Student: The surface this minibinder is to cover spans several strands, nearby loops and some helical residues of an isoaspartyl peptidase from Eubacteriales, possibly just one domain of the enzyme.

The target sequence is: MEHKNYIARKRARFDSVSGPVNIPYGTPLQVEGDFLCLDGKPLCYPESQTSLDFFSQNDDGNGLQRGKLVGAILSKLEKRDKNHQNRWNKVWADPLCQRYRRAEHEEHWIWNPDFFSAPVLDLRRIAALVEV

The 63-residue binder starts as: MEMTLEEVLAAGYELIFEERYTDLETGKRKAVLHYKHPETGVKVKGVKDLNHPDREPLFHEYQ

Co-folded model of the target and the binder:
């Protein structure tokens, strides 16, 4: 199945032939020719492992809203203030958030949940938990 | 089948695309090198770990 629209579910920086391209959470991308592109700059093949690692198909129209919510949630969790640890403690203790934990990978000590796969209703509940 | 970069070049493959990125959540840096043989159309790819430049990628067919 070939998808034309994608959205970023992880932050990344790509080195395009036209210069570096920063990819915030929720950035929409589109297939142009053989490549998944942002503003016409090719980043990867849409079916590649790179694409699977950073992007999700967005043909159903809800991906942008989910991306914005995930971006807000993760930005709040990454904030280095007096409540940093408390926010993470809430996430790790909450059964809803547990549904979205990522599998442990080799040398991965960062336990960022994969909230992008969550429906909007779940994301709104998680956003409230961490006070977005 | 896996091939080294030396074997890929010796077999006549040509670089057609490089996906180079930094995963800002983990700090991992990768370059995915895509080669295509101009006569057969066969594609191979390998992943270079840019944080360990002494490690050589292994290439395998895809598509």
């Amino acid at each position: 199945m070939e998808h034309k629209n994608y959205i970023a579910r992880k932050r990344a920086r790509f080195d395009s032939v036209s210069g570096p391209v920063n990819i915030p959470y929720g950035t929409p991308l589109q297939v142009e020719g053989d490549f998944l592109c942002l503003d016409g700059k090719p980043l990867c093949y849409p079916e590649s492992q790179t694409s699977l690692d950073f992007f999700s198909q967005n043909d159903d129209g809800n991906g942008l809203q989910r991306g914005k919510l995930v971006g807000a949630i993760l930005s709040k969790l990454e904030k280095r203030d007096k409540n940093h640890q408390n926010r993470w403690n809430k996430v790790w203790a909450d059964p809803l958030c547990q549904r979205y934990r990522r599998a442990e990978h080799e040398e991965h000590w960062i336990w960022n949940p994969d909230f992008f796969s969550a429906p909007v209703l779940d994301l709104r509940r998680i956003a409230a938990l961490v006070e977005v | 089948m896996e091939m080294t970069l030396e074997e890929v070049l010796a077999a006549g493959y040509e670089l057609i695309f490089e996906e180079r990125y930094t995963d800002l959540e983990t700090g991992k840096r990768k370059a995915v090198l895509h080669y295509k043989h101009p006569e057969t159309g066969v594609k191979v790819k390998g992943v270079k770990d840019l944080n360990h430049p002494d490690r050589e990628p292994l290439f395998h067919e895809y598509q």

What does that surface offer?

Tutor: On the target, the strands contribute A12, R13, F14, D15, F35, P42, L43 and C44, the loops K10, R11, Y45 and S48, and the helical part T50 and F54. Every structure and outcome we discuss is computed rather than measured, so real binding may differ.

Student: The first step is E19Q, in the binder's first strand. What happens?

Tutor: Predicted affinity is lower. Glutamine keeps the shape of glutamate but drops its negative charge. Neither this variant nor the start can be placed reliably on the target, so contacts cannot explain the difference. The start remains the current lead.

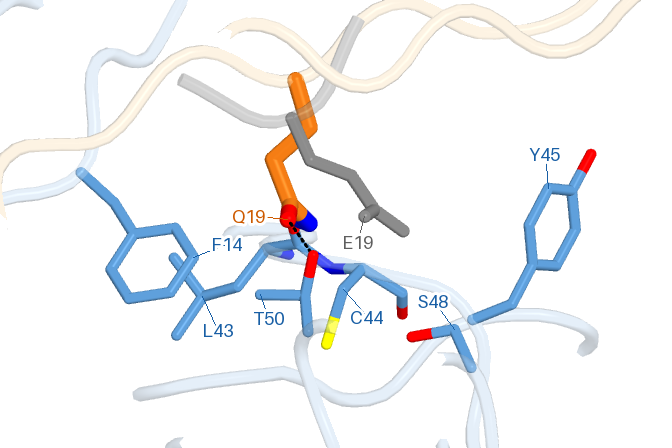
E19Q, with the old side chain in gray, the new one in orange, and target residues including Y45, S48 and T50 in blue. In every panel, a dashed line is a polar contact in that particular model; some don't hold up in repeat predictions, and the text doesn't count them.

Student: What about F17H, on the same strand?

Tutor: It also lowers predicted affinity. A hydrophobic ring becomes smaller and more polar, but again there is no trustworthy pose to interpret.

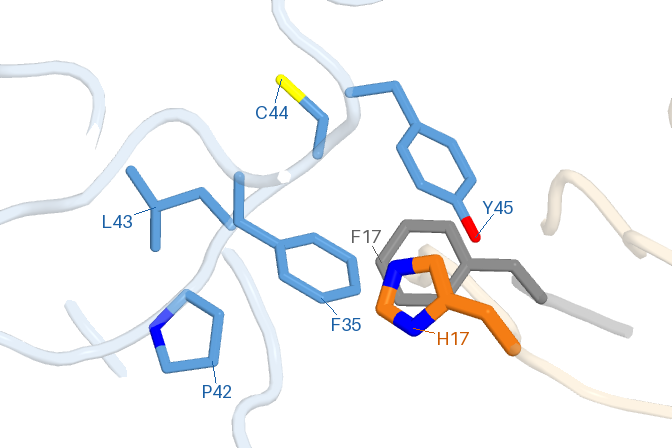
F17H beside target F35, P42, L43, C44 and Y45.

Student: And Y21W, further along?

Tutor: Predicted affinity is far higher. The binder now has a defined pose, in which W21 rests against target F14, T50 and F54 and hydrogen bonds to T50. The larger indole probably covers this aromatic patch better than tyrosine while still offering a hydrogen bond donor. This becomes the current lead.

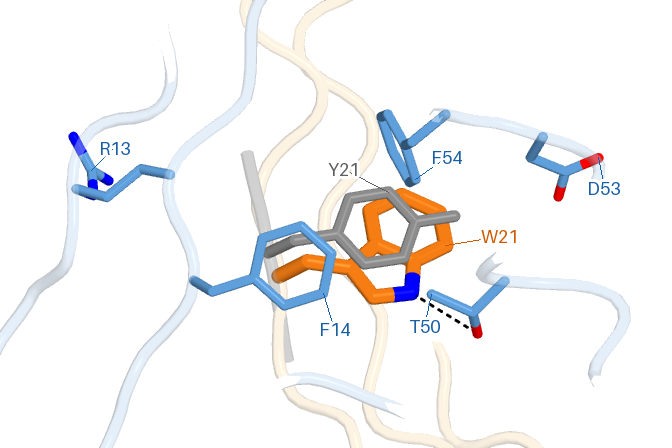
Y21W with target F14, T50 and F54.

Student: How does E25D+V32I fare?

Tutor: The pair gives higher predicted affinity, and both are carried forward. In a binder loop, E25 lies against target K10 and hydrogen bonds to target Y25. The shorter D25 keeps that bond, contacts the tyrosine and forms salt bridges with target K10 and R11, though it sits near the target's like-charged E78. On the second strand, binder residue 32 only grazes target T50 either way. The salt bridges are a plausible cause, but neither substitution is tested alone.

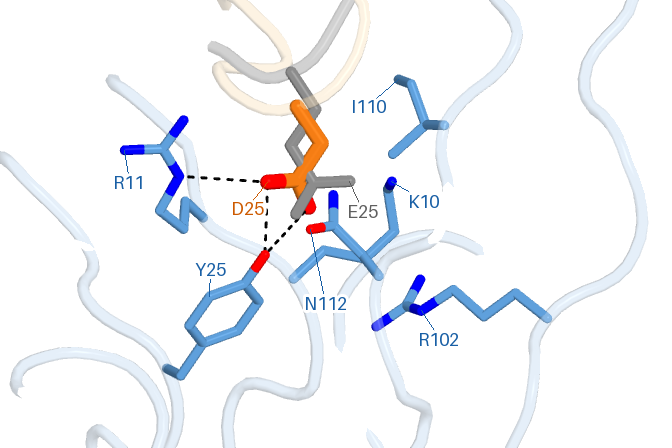
E25D with target K10, R11 and Y25.

Student: What does H34L do on the second strand?

Tutor: It leaves predicted affinity far lower. Leucine touches target Y45, as histidine does, but the first strand changes: binder F17 loses target P42 and L43, and binder E19 loses its hydrogen bond to the Y45 backbone while gaining contact with target T50. A branched side chain may support that arrangement less well than a flat ring.

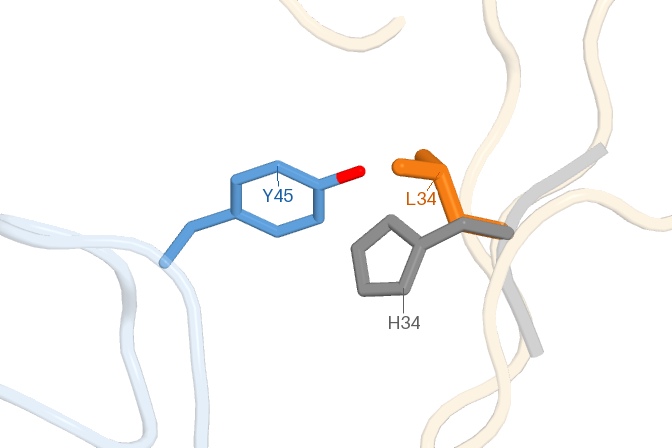
H34L next to target Y45.

Student: And H34F at the same position?

Tutor: Predicted affinity is higher, so F34 joins the current lead. It too sits against target Y45. Since leucine fares badly, hydrophobicity alone seems insufficient, and a nonpolar aromatic ring may suit the tyrosine best. Elsewhere, binder D25 loses both its hydrogen bond to target Y25 and its unfavorable closeness to target E78.

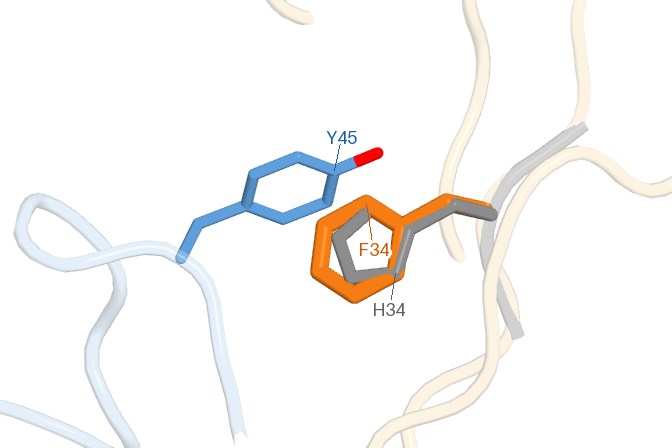
H34F next to target Y45, with the old binder overlaid on the new pose.

Student: Back on the first strand, what comes of E19M?

Tutor: Much lower predicted affinity. In the current lead, E19 contacts target C44 and hydrogen bonds to S48, T50 and the backbone of Y45. Methionine has no carboxylate to accept those bonds, which may be why the variant has no dependable pose.

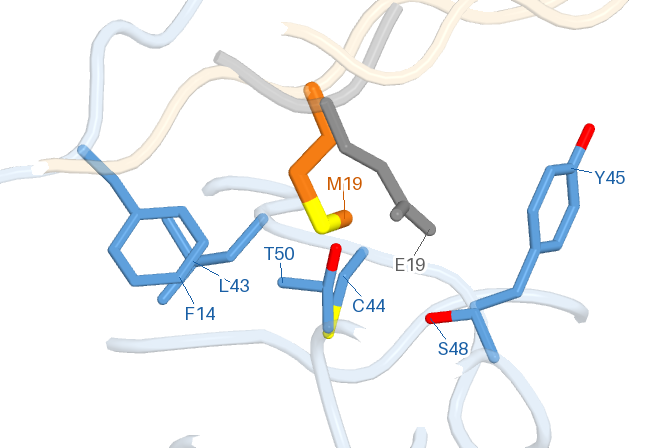
E19M overlaid on the earlier pose, near target C44, Y45, S48 and T50.

Student: How about F17A?

Tutor: Predicted affinity comes out lower. F17 spreads across target F35, P42, L43, C44 and Y45, whereas alanine reaches only Y45. A methyl group presumably leaves most of this hydrophobic patch uncovered.

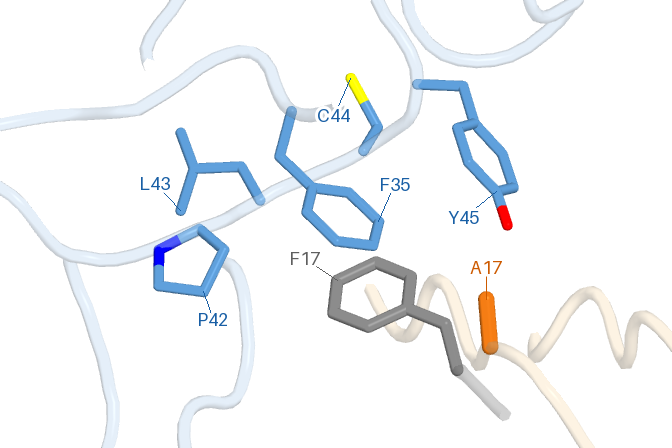
F17A with target F35, P42, L43, C44 and Y45.

Student: And F17L?

Tutor: That too is lower in predicted affinity than the current lead. Leucine retains target F35, C44 and Y45 but misses P42 and L43. The patch appears to reward the reach and flat face of phenylalanine, which stays.

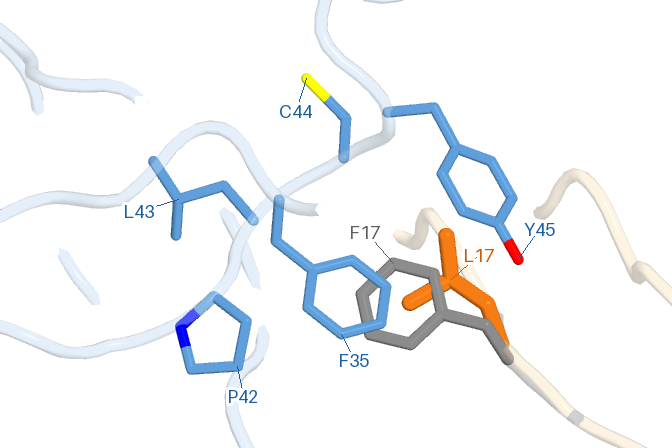
F17L amid target F35, P42, L43, C44 and Y45.

Student: What follows from W21L?

Tutor: The result is lower predicted affinity. Leucine still meets target F14, T50 and F54, but the hydrogen bond to T50 is gone, and the smaller side chain probably buries less surface. A new salt bridge between binder K30 and target D53 apparently does not compensate.

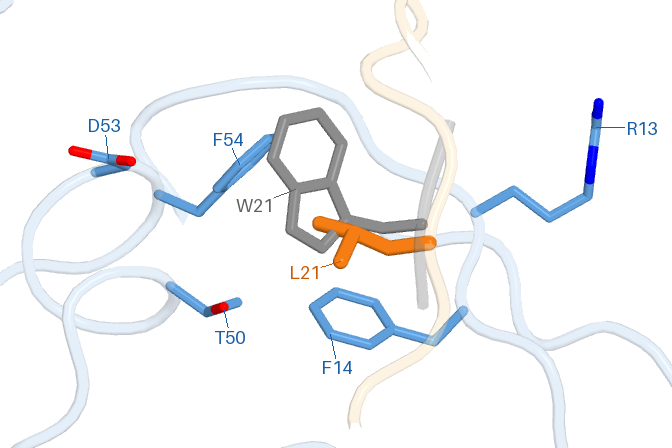
W21L with target F14, T50, D53 and F54.

Student: What about E61Q, near the binder's C terminus?

Tutor: Predicted affinity is about the same. Neither residue makes lasting contact with the target from this loop, so its charge seems unimportant to the interface. The current lead keeps E61.

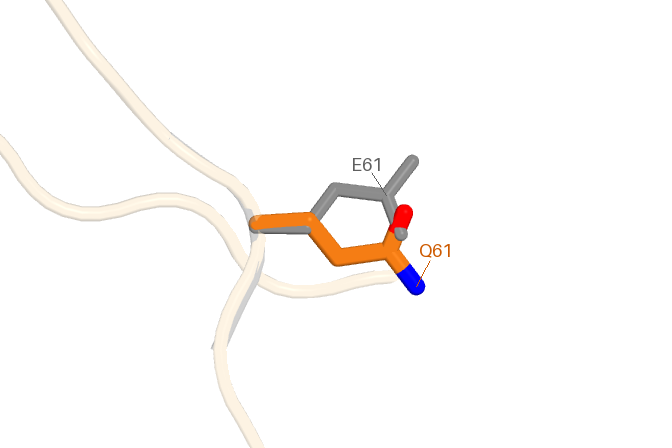
E61Q, with the old binder overlaid on the new pose and no target residue close enough to draw.

Student: How does E19P turn out?

Tutor: Predicted affinity is far lower, and the binder's placement becomes uncertain. Proline cannot reproduce glutamate's hydrogen bonds to target Y45, S48 and T50. It also lacks a backbone NH and fits strands poorly, so it may distort the strand carrying binder F17 and W21.

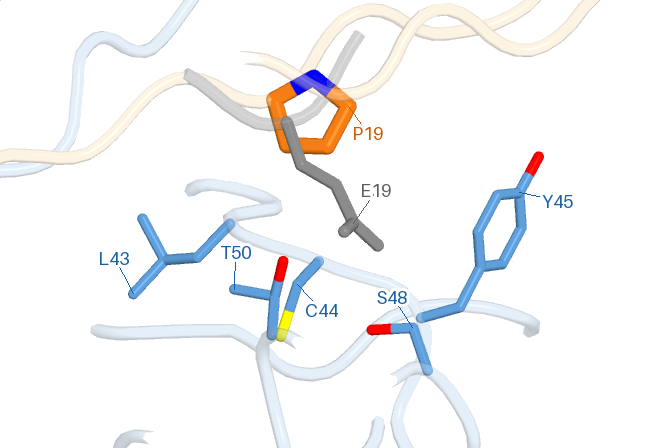
E19P overlaid on the earlier pose, near target Y45, S48 and T50.

Student: The next step is W21Q+F34Y. What is its effect?

Tutor: Together they make predicted affinity much lower. Binder Q21 still touches target F14 and F54 and hydrogen bonds to T50, but no longer packs against T50. Binder Y34 stays against target Y45. Binder E19 loses its bonds to target S48 and the Y45 backbone, and leans on T50. There are additions too: binder D23 touches target K10, and binder D25 bonds to the backbone of target R11. A hydrogen bond from position 21 may be insufficient without the indole's bulk, but the added hydroxyl at 34 could share the blame.

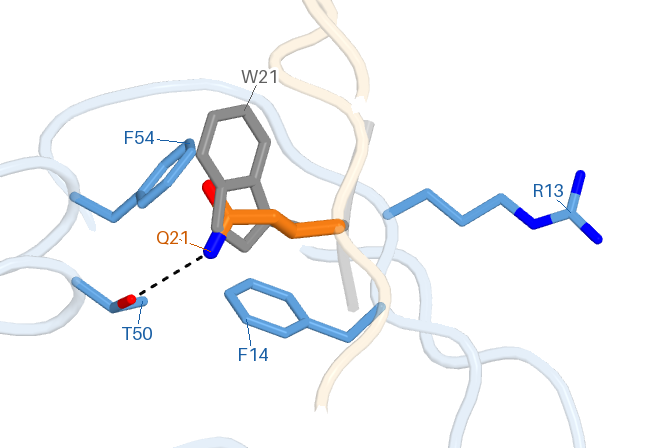
W21Q with target R13, F14, T50 and F54, the old binder overlaid on the new pose.

Student: What does F17V give?

Tutor: Far lower predicted affinity. Valine holds on to target F35 and Y45 but gives up P42, L43 and C44. Its short, branched shape probably cannot span the patch, although the contacts do not explain why it costs more than alanine.

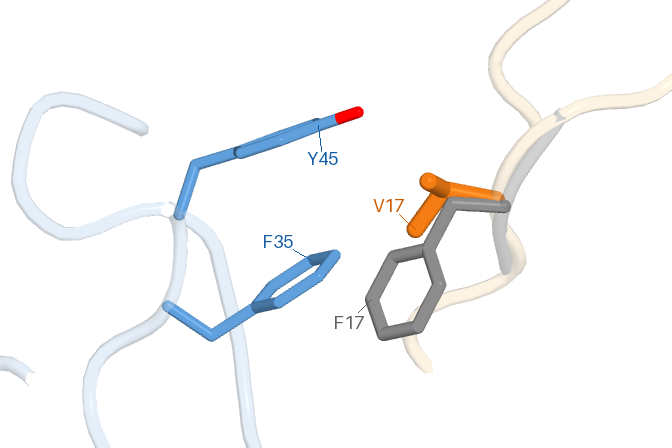
F17V with target F35 and Y45, the old binder overlaid on the new pose.

Student: And E61S?

Tutor: Predicted affinity is essentially unchanged. Serine, like glutamate, has no persistent partner on the target here, which fits the glutamine result. The substitution is not kept.

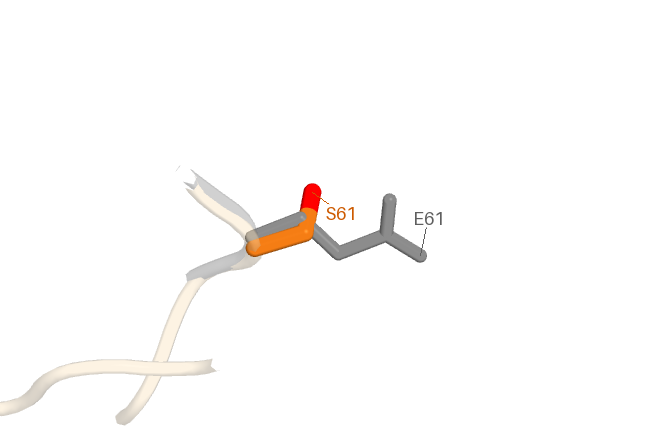
E61S, with no target residue near enough to show.

Student: What happens with E19I?

Tutor: Predicted affinity ends up much lower, with no reliable pose. Isoleucine generally suits strands, so the likelier problem is losing the hydrogen bonds to target Y45, S48 and T50. Even glutamine is unfavorable in the starting design, which suggests that the carboxylate itself matters.

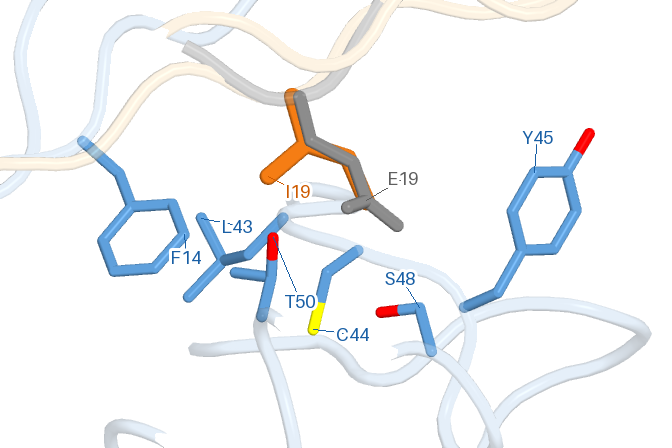
E19I overlaid on the earlier pose, near target C44, Y45, S48 and T50.

Student: How about I32V+K45G?

Tutor: This pair has far lower predicted affinity, and no convincing pose emerges. In the current lead, binder I32 only brushes target T50, and binder K45, on the third strand, has no stable target contact, so lost contacts explain little. Valine at 32 is compatible with a defined pose in an earlier lead, and glycine might loosen the binder's sheet, but the two effects are not separated here.

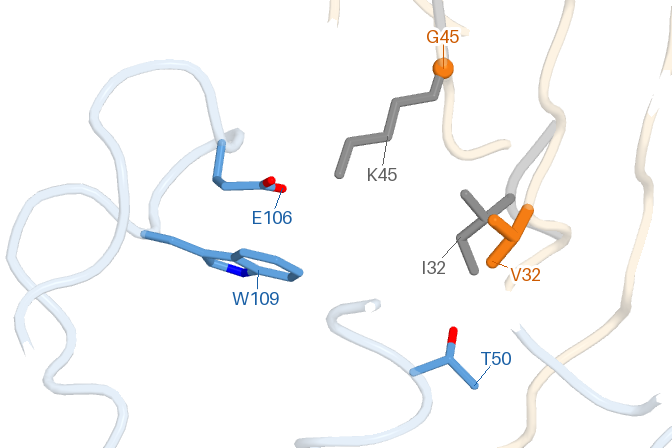
I32V+K45G overlaid on the earlier pose, with target T50, E106 and W109.

Student: And W21N+K28E?

Tutor: Predicted affinity is far lower here as well. Binder N21 keeps target F14 and F54 but loses both packing and hydrogen bonding with T50. Binder F17 slips off target P42, and binder E19 gains contact with T50 while losing its bonds to target S48 and the Y45 backbone. Residue 28, on the binder's second strand, makes no consistent target contact before or after. Losing the indole is a reasonable suspect, though the charge reversal may contribute.

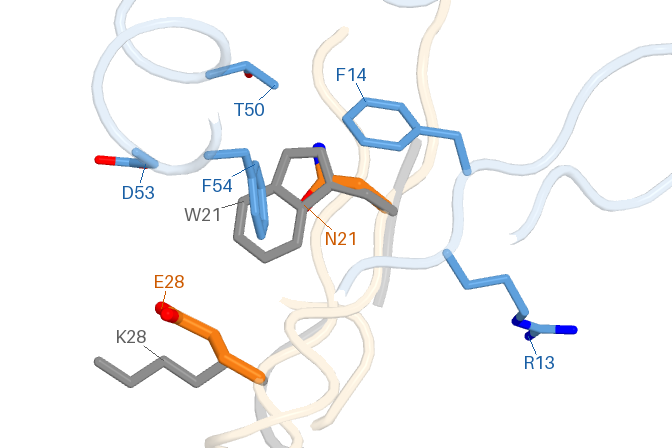
W21N+K28E with target F14, T50 and F54.

Student: What does Q63G do?

Tutor: It leaves predicted affinity about level. The binder's terminal residue does not engage the target steadily as either glutamine or glycine, so the current lead stands.

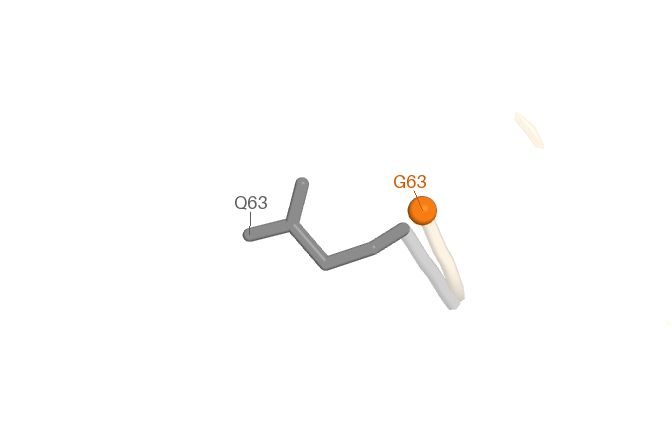
Q63G, with no target residue close enough to appear.

Student: Which design comes out best overall?

Tutor: The one carrying Y21W+E25D+V32I+H34F, with far higher predicted affinity than the start and a confidently modelled interface.

Its sequence is: MEMTLEEVLAAGYELIFEERWTDLDTGKRKAILFYKHPETGVKVKGVKDLNHPDREPLFHEYQ

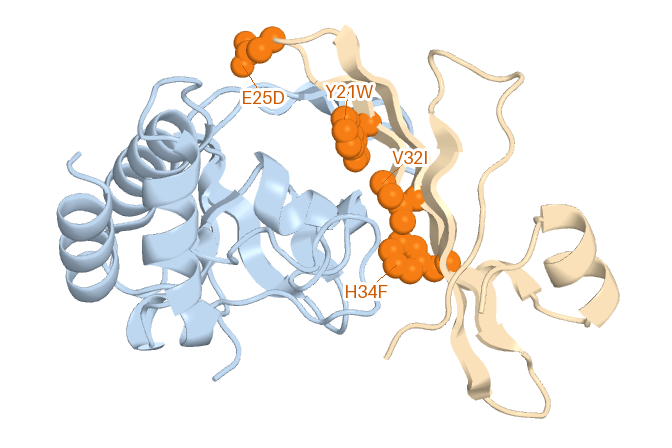
The whole final complex, with the target in pale blue, the binder in pale orange and side chains that differ from the start as orange spheres.

Student: So what does this target want from a binder?

Tutor: The predictions favor a strand and adjoining loop that pair with the target's backbone: binder R20 with target D15, binder T22 with target R13, and binder L24 with target R11. Along that strand, they favor phenylalanine at 17 to span the hydrophobic patch around target F35 and L43, glutamate at 19 to bond with target S48, T50 and the Y45 backbone, and tryptophan at 21 to cover target F14 and F54 while bonding to T50.

On the second strand, phenylalanine at 34 is preferred against target Y45. Acidic residues complement the target's basic loop, with binder D23 pairing with K10 and binder D25 with R11 in the final model, although the benefit of D25 is seen only together with I32.

The predictions argue against smaller side chains at binder positions 17 and 21, replacing the carboxylate at 19, leucine at 34, and possibly glycine in the third strand. The substitutions tried at 61 and 63 make little predicted difference.